The site on this toxin from Cyanophyceae posed a problem of mixed chemistry. Nonpolar side chains from its helices and strands lay among acidic groups and exposed backbone, so a binder had to cover a greasy surface while accommodating polar atoms that are costly to take out of water.

Target sequence: MGIYFVSPQAAQDLQEIHDYLFAKNPDTANKFLDAMAQKFEILANFPKMGRKRDELSPILRSFPVDDYLIFYQQVEEGIEIARVVSGYRDLDTLFDEDS

Starting binder, a nanobody (VHH): EVQLVESGGGVVQPGGSLRLSCAASGFLVRFTTMHWVRQAPGKGPEWVSSILPSRGATLYADSVKGRFTISRDNSKNTLYLQMNSLRPEDTALYYCARTHVTTEKEARDIDLFDYSSQGTLVTVSS

Modelled complex:
Amino acid sequence: MGIYFVSPQAAQDLQEIHDYLFAKNPDTANKFLDAMAQKFEILANFPKMGRKRDELSPILRSFPVDDYLIFYQQVEEGIEIARVVSGYRDLDTLFDEDS
Amino acid sequence: EVQLVESGGGVVQPGGSLRLSCAASGFLVRFTTMHWVRQAPGKGPEWVSSILPSRGATLYADSVKGRFTISRDNSKNTLYLQMNSLRPEDTALYYCARTHVTTEKEARDIDLFDYSSQGTLVTVSS
């Protein structure tokens, strides 16, 4: 079975989304984390399932979950989750080194 | 602010058991690689165990395999170490730590840990 890792930026993304949802409804926040963890496990076992995002980075793939996009890349033992963001955000600036 | 607060240490006879806890705040244990490290009196730190975000991804030092179990409770944002069949050489200050790593080999590298707790003393003696 493939394994997944979570980058520092993706961990911060997840924390921020969790805290936003928790302030509104703790059950929604917990369900969000469960949905993400479940999808990360699936992507770790099927790393080519997500859409290639060559327009952002040659190694990057994305996969949608509800209103969010999971960005990830393959690594030696599975995948690394690079970002988790709202699907309504401007994707062009997410991986800008100047940001 | 990131904080790690451990508990559960004490004095136990050889062959006994203890369960250590490490409560985290400021980040989600569920999505973070977490570790237990120990430091015996007069010795340097020794990596004991790690748990990765992936389901079922746990690592153990050879000296503790089969006796220690690392786990976490995501609802309490808390890391655990169940220590069974304790031996006098397990006597040490035990602390928890975190990293963000992309390989299992790096998970064992204590130099990559970015936050650590202060530690709880475990003494195994008759």

Residues are numbered sequentially along each chain, not by an antibody scheme. All structures and binding effects described here were computed rather than measured. Each design introduced mutations into the running best, which at first was the starting nanobody.

## Design 1: F31->V and H100->L

Binder F31 sat in a nonpolar pocket formed by target V6, L14, L33, A37 and F40, while binder H100 rested on target P8. Together, F31->V and H100->L appeared highly detrimental to predicted binding. No reliable complex emerged. Valine may have underfilled the pocket, but the two effects could not be separated.

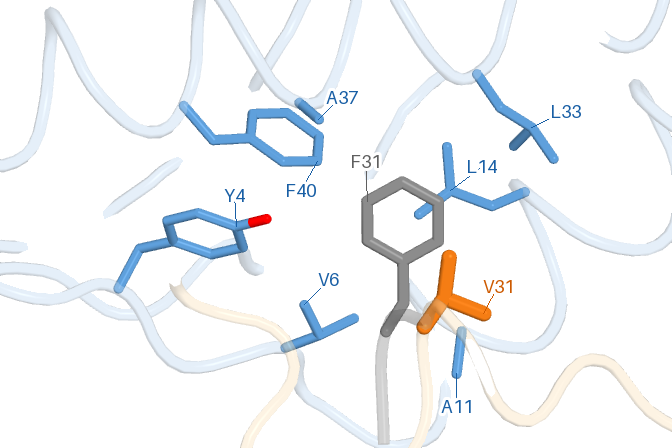
F31->V near target V6, L14, L33 and F40, with the old side chain gray, the new one orange and target residues blue. The close-ups each come from a single predicted structure, whose polar contacts are dashed; only those that persist from model to model count as bonds in the text.

## Design 2: L28->Q and R30->Y

Binder L28 lay against target Q15 and L33, and binder R30 formed a salt bridge with target D34. With L28->Q and R30->Y in place, predicted binding fell. The glutamine side chain hydrogen-bonded to target Q15 and the tyrosine to target D34. These bonds perhaps failed to repay the loss of a nonpolar leucine, though neither mutation was isolated.

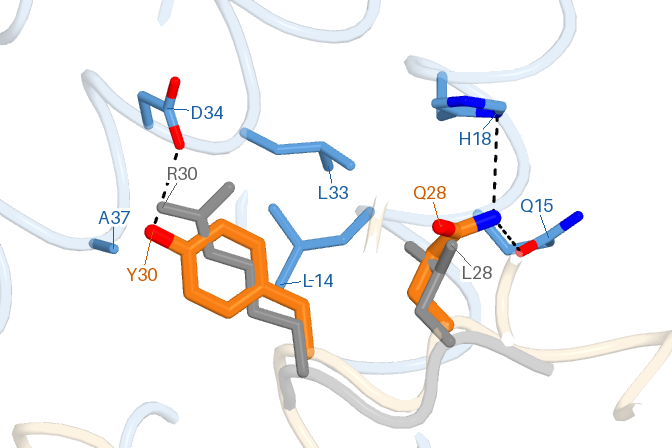
L28->Q and R30->Y beside target Q15, H18, L33 and D34.

## Design 3: E104->L

Binder E104 touched target I3 and E77, bringing two negative charges close together. The computed verdict on E104->L was improved binding, and this design became the running best. Leucine kept both contacts and the backbone hydrogen bond to target E77, while binder S54 gained a hydrogen bond to target E41. Relief of charge repulsion was the likely benefit.

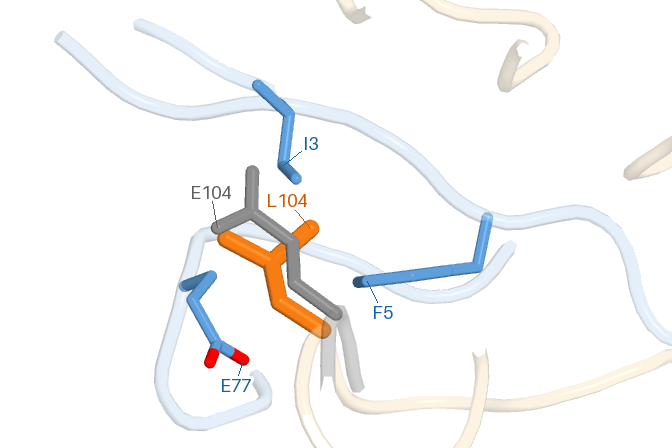
E104->L beside target I3, F5 and E77.

## Design 4: F31->S and L52->I

Binder F31 occupied the nonpolar pocket, and binder L52 leaned on target F5. In the prediction, F31->S with L52->I seemed to hurt binding severely. The binder could not be placed with confidence. A small polar serine probably suited the pocket poorly, although the isoleucine may have contributed.

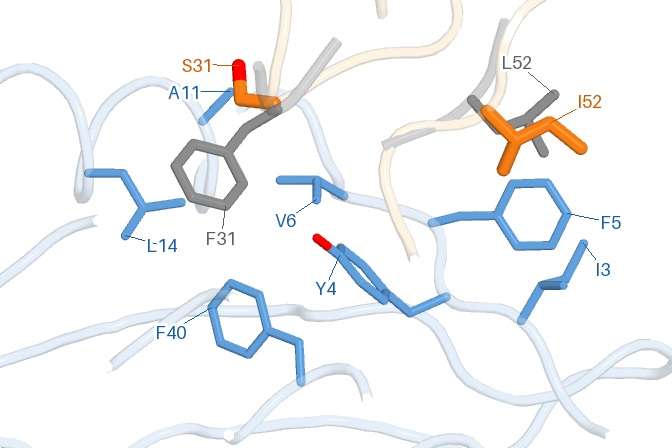
F31->S and L52->I laid onto the earlier design's pose, near target F5, V6, L14 and F40.

## Design 5: L52->E

Binder L52 made its nonpolar contact with F5 on a target strand. Once L52->E was made, the modelled interaction was badly undermined. Glutamate still touched the same ring, so the contacts alone did not explain the drop. A plausible cause was the cost of stripping water from a carboxylate with no positive partner.

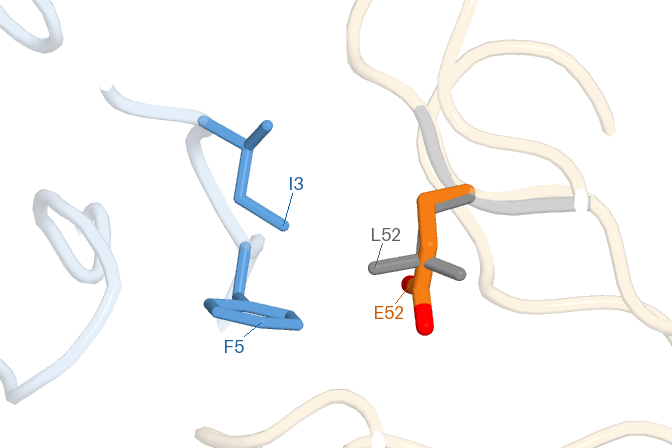
L52->E beside target I3 and F5.

## Design 6: T102->R and L104->I

Binder T102 touched target E80, and binder L104 lay against target I3 and E77. The pair T102->R and L104->I appeared inconsequential for predicted binding and was not kept. Arginine added a salt bridge to target E80, and isoleucine reproduced leucine's contacts. The new attraction may only have offset the cost of desolvating and ordering the arginine.

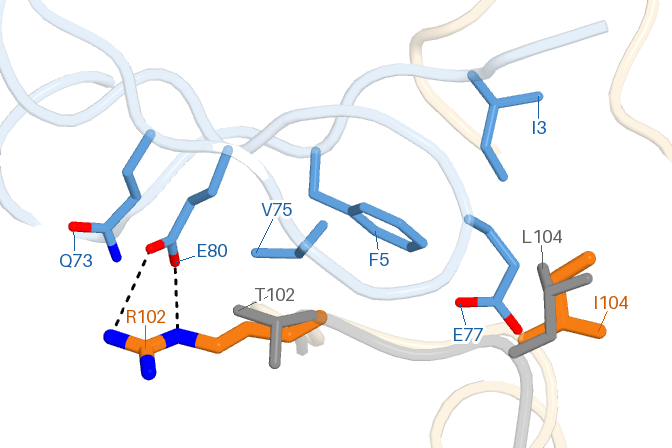
T102->R and L104->I near target I3, V75, E77 and E80.

## Design 7: R30->K and S54->P

Binder R30 touched target L33 and paired with D34; binder S54 lay along target I3 and Y4 and hydrogen-bonded to E41. With R30->K and S54->P in place, predicted binding fell steeply. No dependable binding geometry was found. Lysine retained the charge, so suspicion fell on proline, which lacks serine's hydroxyl and backbone NH, but the pairing left this unproven.

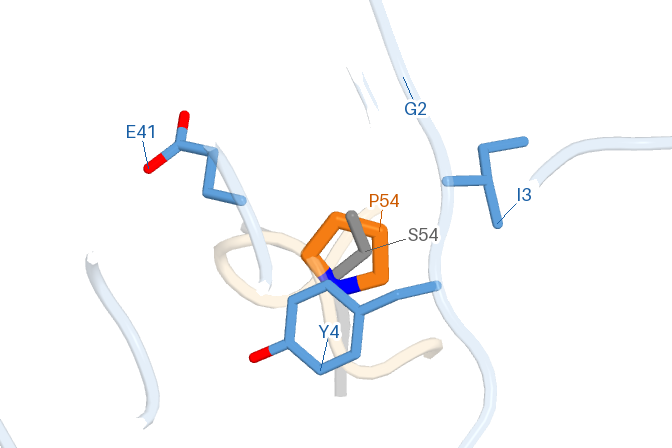
S54->P beside target G2, I3, Y4 and E41.

## Design 8: H100->F and T103->S

In the running best, H100 touched target P8 and hydrogen-bonded to the backbone of target V6, while binder T103 only grazed target F5 and E77. The computed verdict on H100->F with T103->S was improved binding, and both were carried forward. Phenylalanine gave up the hydrogen bond but spread across target S7, P8 and A11, whereas serine stayed peripheral. Broader packing was a plausible reason, though the serine's share was unknown.

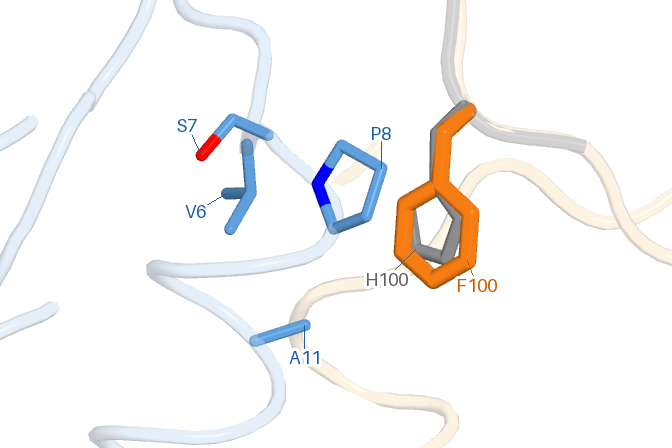
H100->F beside target V6, S7, P8 and A11.

## Design 9: F100->L

The binder's new F100 covered target S7, P8 and A11. On its own, F100->L seemed to hurt predicted binding greatly. Leucine reached only target P8, and binder P53 and V101 lost their contacts with target V6 and F5, respectively. Hydrophobicity alone was apparently insufficient on a patch that suited a broad, flat ring.

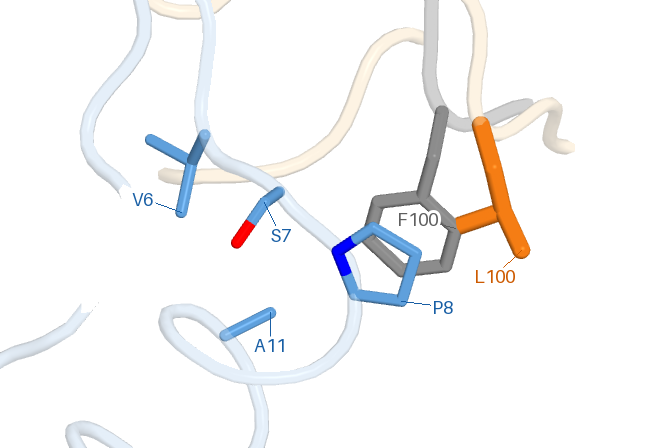
F100->L beside target V6, S7, P8 and A11.

## Design 10: T33->I and A57->L

Binder T33 had no consistent target contact, and binder A57 merely brushed target I3. Once T33->I and A57->L were made, the modelled interaction was strengthened, and both joined the running best.

Isoleucine reached target F5, while the leucine remained marginal. Binder R55 gained contacts with target M1 and G2, as did binder T102 with target V75. Meanwhile, binder L52 and V101 came away from target F5, and binder P53 from target V6. Better nonpolar cover of F5 may have helped, but neither mutation could take sole credit for this rearrangement.

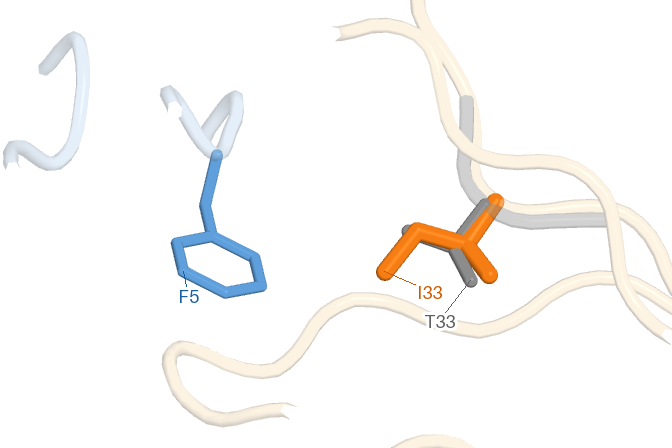
T33->I beside target F5.

## Design 11: T102->R and L104->I

Binder T102 now touched target V75 as well as E80, and binder L104 still met target I3 and E77. In this setting, T102->R with L104->I again appeared inconsequential for predicted binding, and neither was retained. The salt bridge to target E80 returned with the packing intact, suggesting that it offered little net gain.

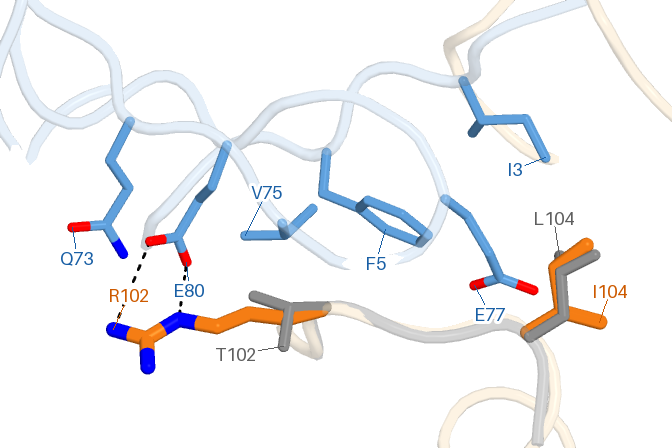
T102->R and L104->I near target I3, V75, E77 and E80.

## Design 12: F31->R and R55->K

Binder F31 filled the pocket, while binder R55 touched target M1 and hydrogen-bonded to the target's G2 backbone and, through its own backbone, to E41. With F31->R and R55->K in place, predicted binding fell sharply. The resulting complex was too uncertain to interpret. Introducing a charge into a nonpolar pocket was the likelier problem, although the lysine was not tested separately.

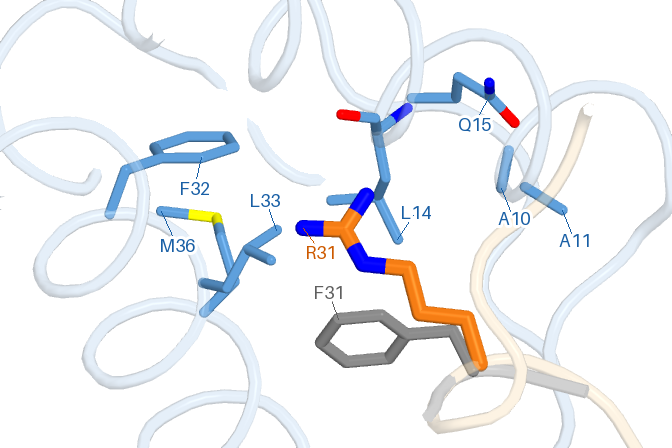
F31->R laid onto the earlier design's pose, near target A11, L14, L33 and M36.

## Design 13: S54->W

Binder S54 nestled against target I3 and Y4, hydrogen-bonding to the target's Y4 backbone and E41. The computed verdict on S54->W was worsened binding. Tryptophan reached target M1 but lost both bonds, and neighbouring binder R55 traded its hydrogen bonds to target G2 and E41 for a salt bridge with E41. The bulky ring probably disrupted a close-fitting polar network.

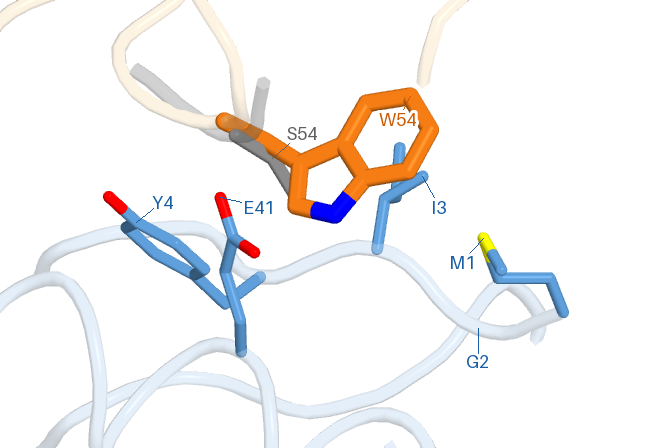
S54->W among target M1, I3, Y4 and E41.

## Design 14: F31->N

The ring of binder F31 contacted target V6, L14, L33, A37 and F40. By itself, F31->N seemed to hurt predicted binding severely. No trustworthy placement of the binder remained. This single mutation tied the loss to position 31, presumably because a short polar amide could neither fill the pocket nor satisfy its hydrogen-bonding groups there.

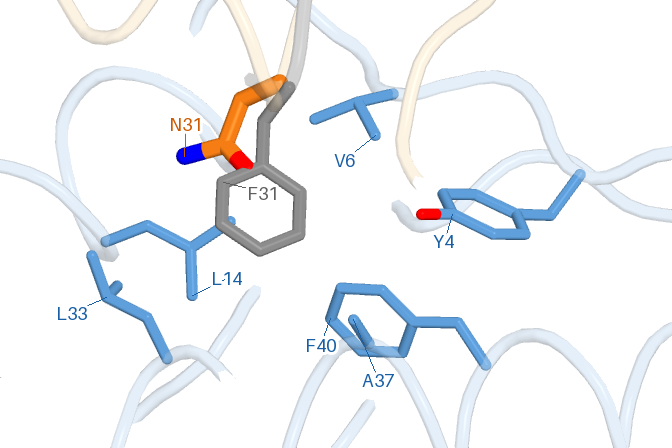
F31->N laid onto the earlier design's pose, near target V6, L14, L33, A37 and F40.

## Design 15: F31->I and L104->Y

Binder F31 spanned the pocket, and binder L104 rested on target I3 and E77. Once F31->I and L104->Y were made, the modelled interaction was undermined. Tyrosine preserved leucine's contacts, but isoleucine met only target A11 and L14. Incomplete filling of the pocket was the likely cause, though a cost from tyrosine could not be excluded.

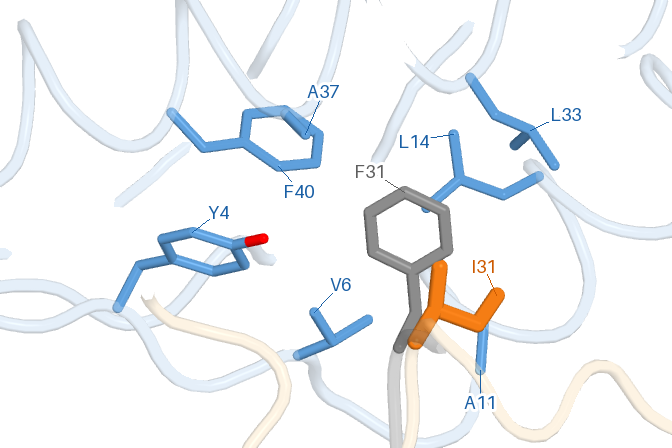
F31->I near target V6, A11, L14, L33 and F40.

## Design 16: R30->L

Binder R30 lay against target L33 and formed a salt bridge with target D34. R30->L appeared inconsequential for predicted binding, so arginine stayed. Leucine kept the L33 contact without the bridge, and binder L28 exchanged its contact with target L33 for one with H18. The charge pair therefore seemed dispensable, at least with a nonpolar replacement.

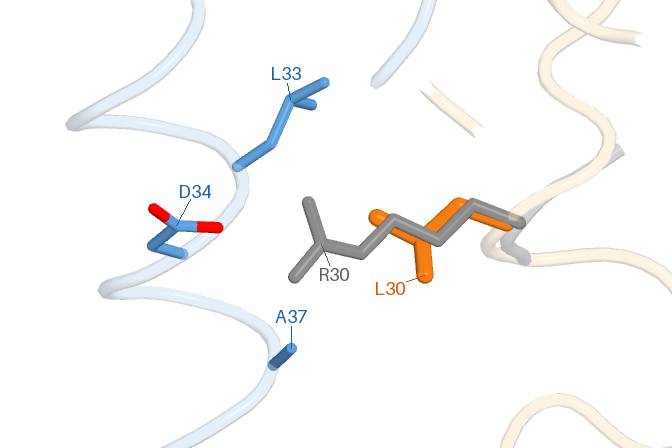
R30->L beside target L33, D34 and A37.

## Design 17: T102->R

Binder T102 sat against target V75 and E80. With only T102->R in place, predicted binding stayed level, and the running best was unchanged. Arginine kept both contacts and formed the salt bridge to target E80, while binder R55 lost touch with target M1. Water may have served that carboxylate about as well as arginine did.

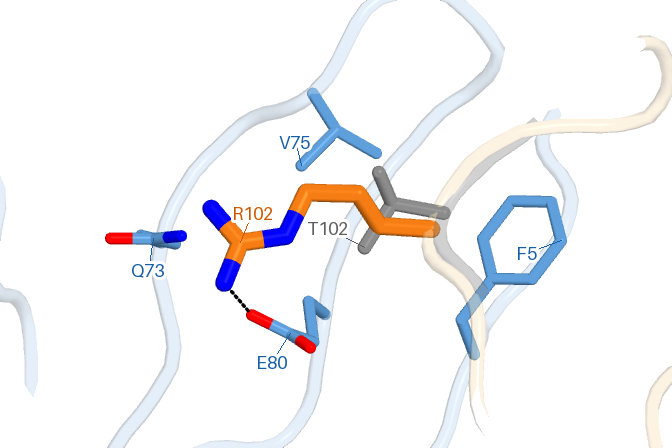
T102->R near target F5, Q73, V75 and E80.

## Design 18: F100->P and S103->T

Binder F100 lay across target S7, P8 and A11, and binder S103 skimmed target F5 and E77. The computed verdict on F100->P with S103->T was worsened binding. Proline scarcely reached target P8, and threonine stayed at the margin. Loss of the aromatic surface probably mattered, although the contacts did not explain why this pair cost less than F100->L.

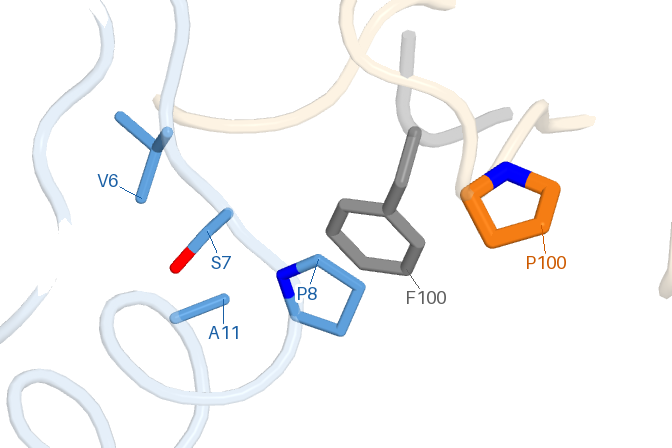
F100->P beside target V6, S7, P8 and A11.

## Design 19: L28->V and P53->S

Binder L28 touched target L14, Q15 and L33, while binder P53 met target Y4 through packing and a backbone hydrogen bond. Together, L28->V and P53->S seemed to hurt predicted binding. Serine preserved proline's contacts, but valine reached only target Q15. Its shorter reach was a plausible cause, as was added loop flexibility without proline.

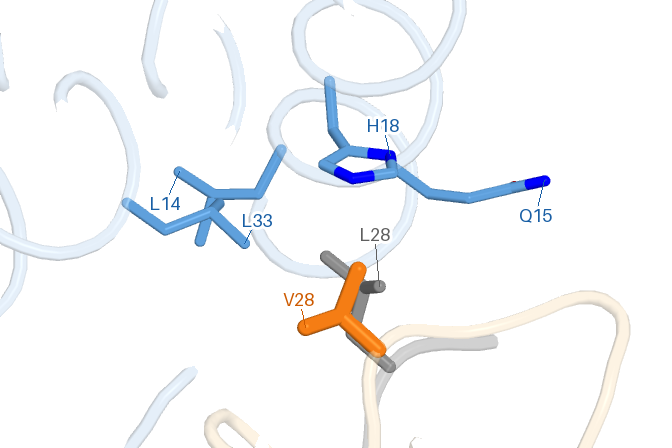
L28->V near target L14, Q15, H18 and L33.

## The best design and what the target wanted

Design 10 was the overall best, carrying T33->I, A57->L, H100->F, T103->S and E104->L. It was predicted to bind far better than the starting nanobody, and its interface was modelled with confidence.

Final sequence: EVQLVESGGGVVQPGGSLRLSCAASGFLVRFTIMHWVRQAPGKGPEWVSSILPSRGLTLYADSVKGRFTISRDNSKNTLYLQMNSLRPEDTALYYCARTFVTSLKEARDIDLFDYSSQGTLVTVSS

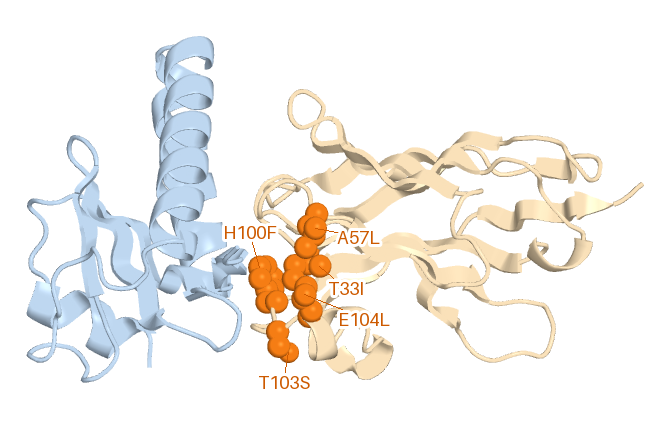
The whole final complex, with the target pale blue, the binder pale orange and side chains that differ from the start as orange spheres.

The predictions favored two aromatic anchors on the binder: F31 in the pocket of target V6, L14, L33, A37 and F40, and F100 across target S7, P8 and A11. Every design that replaced either phenylalanine lost predicted binding, and a single mutation demonstrated the sensitivity at each position. On weaker evidence from paired mutations, they also favored aliphatic support from binder L28 against the target helices and binder I33 on target F5. Binder L57 and S103 hardly met the target, and their individual value remained unknown.

Along the target's N-terminal segment, the favored arrangement was a snug, hydrogen-bonded run of binder P53, S54 and R55, with the small serine linking the target's Y4 backbone and E41. Beside target I3 and E77, the predictions preferred an uncharged aliphatic residue at binder position 104, with isoleucine apparently serving as well as leucine.

The computed outcomes argued against glutamate at binder positions 52 and 104, against bulk and probably proline at 54, and against smaller, polar or charged substitutes for the anchors. Salt bridges offered little, since adding one to target E80 or removing one from target D34 left predicted binding about level. Overall, the predictions favored filling the nonpolar surfaces, preserving the hydrogen bonds along the strand and keeping negative charge away from target F5 and E77.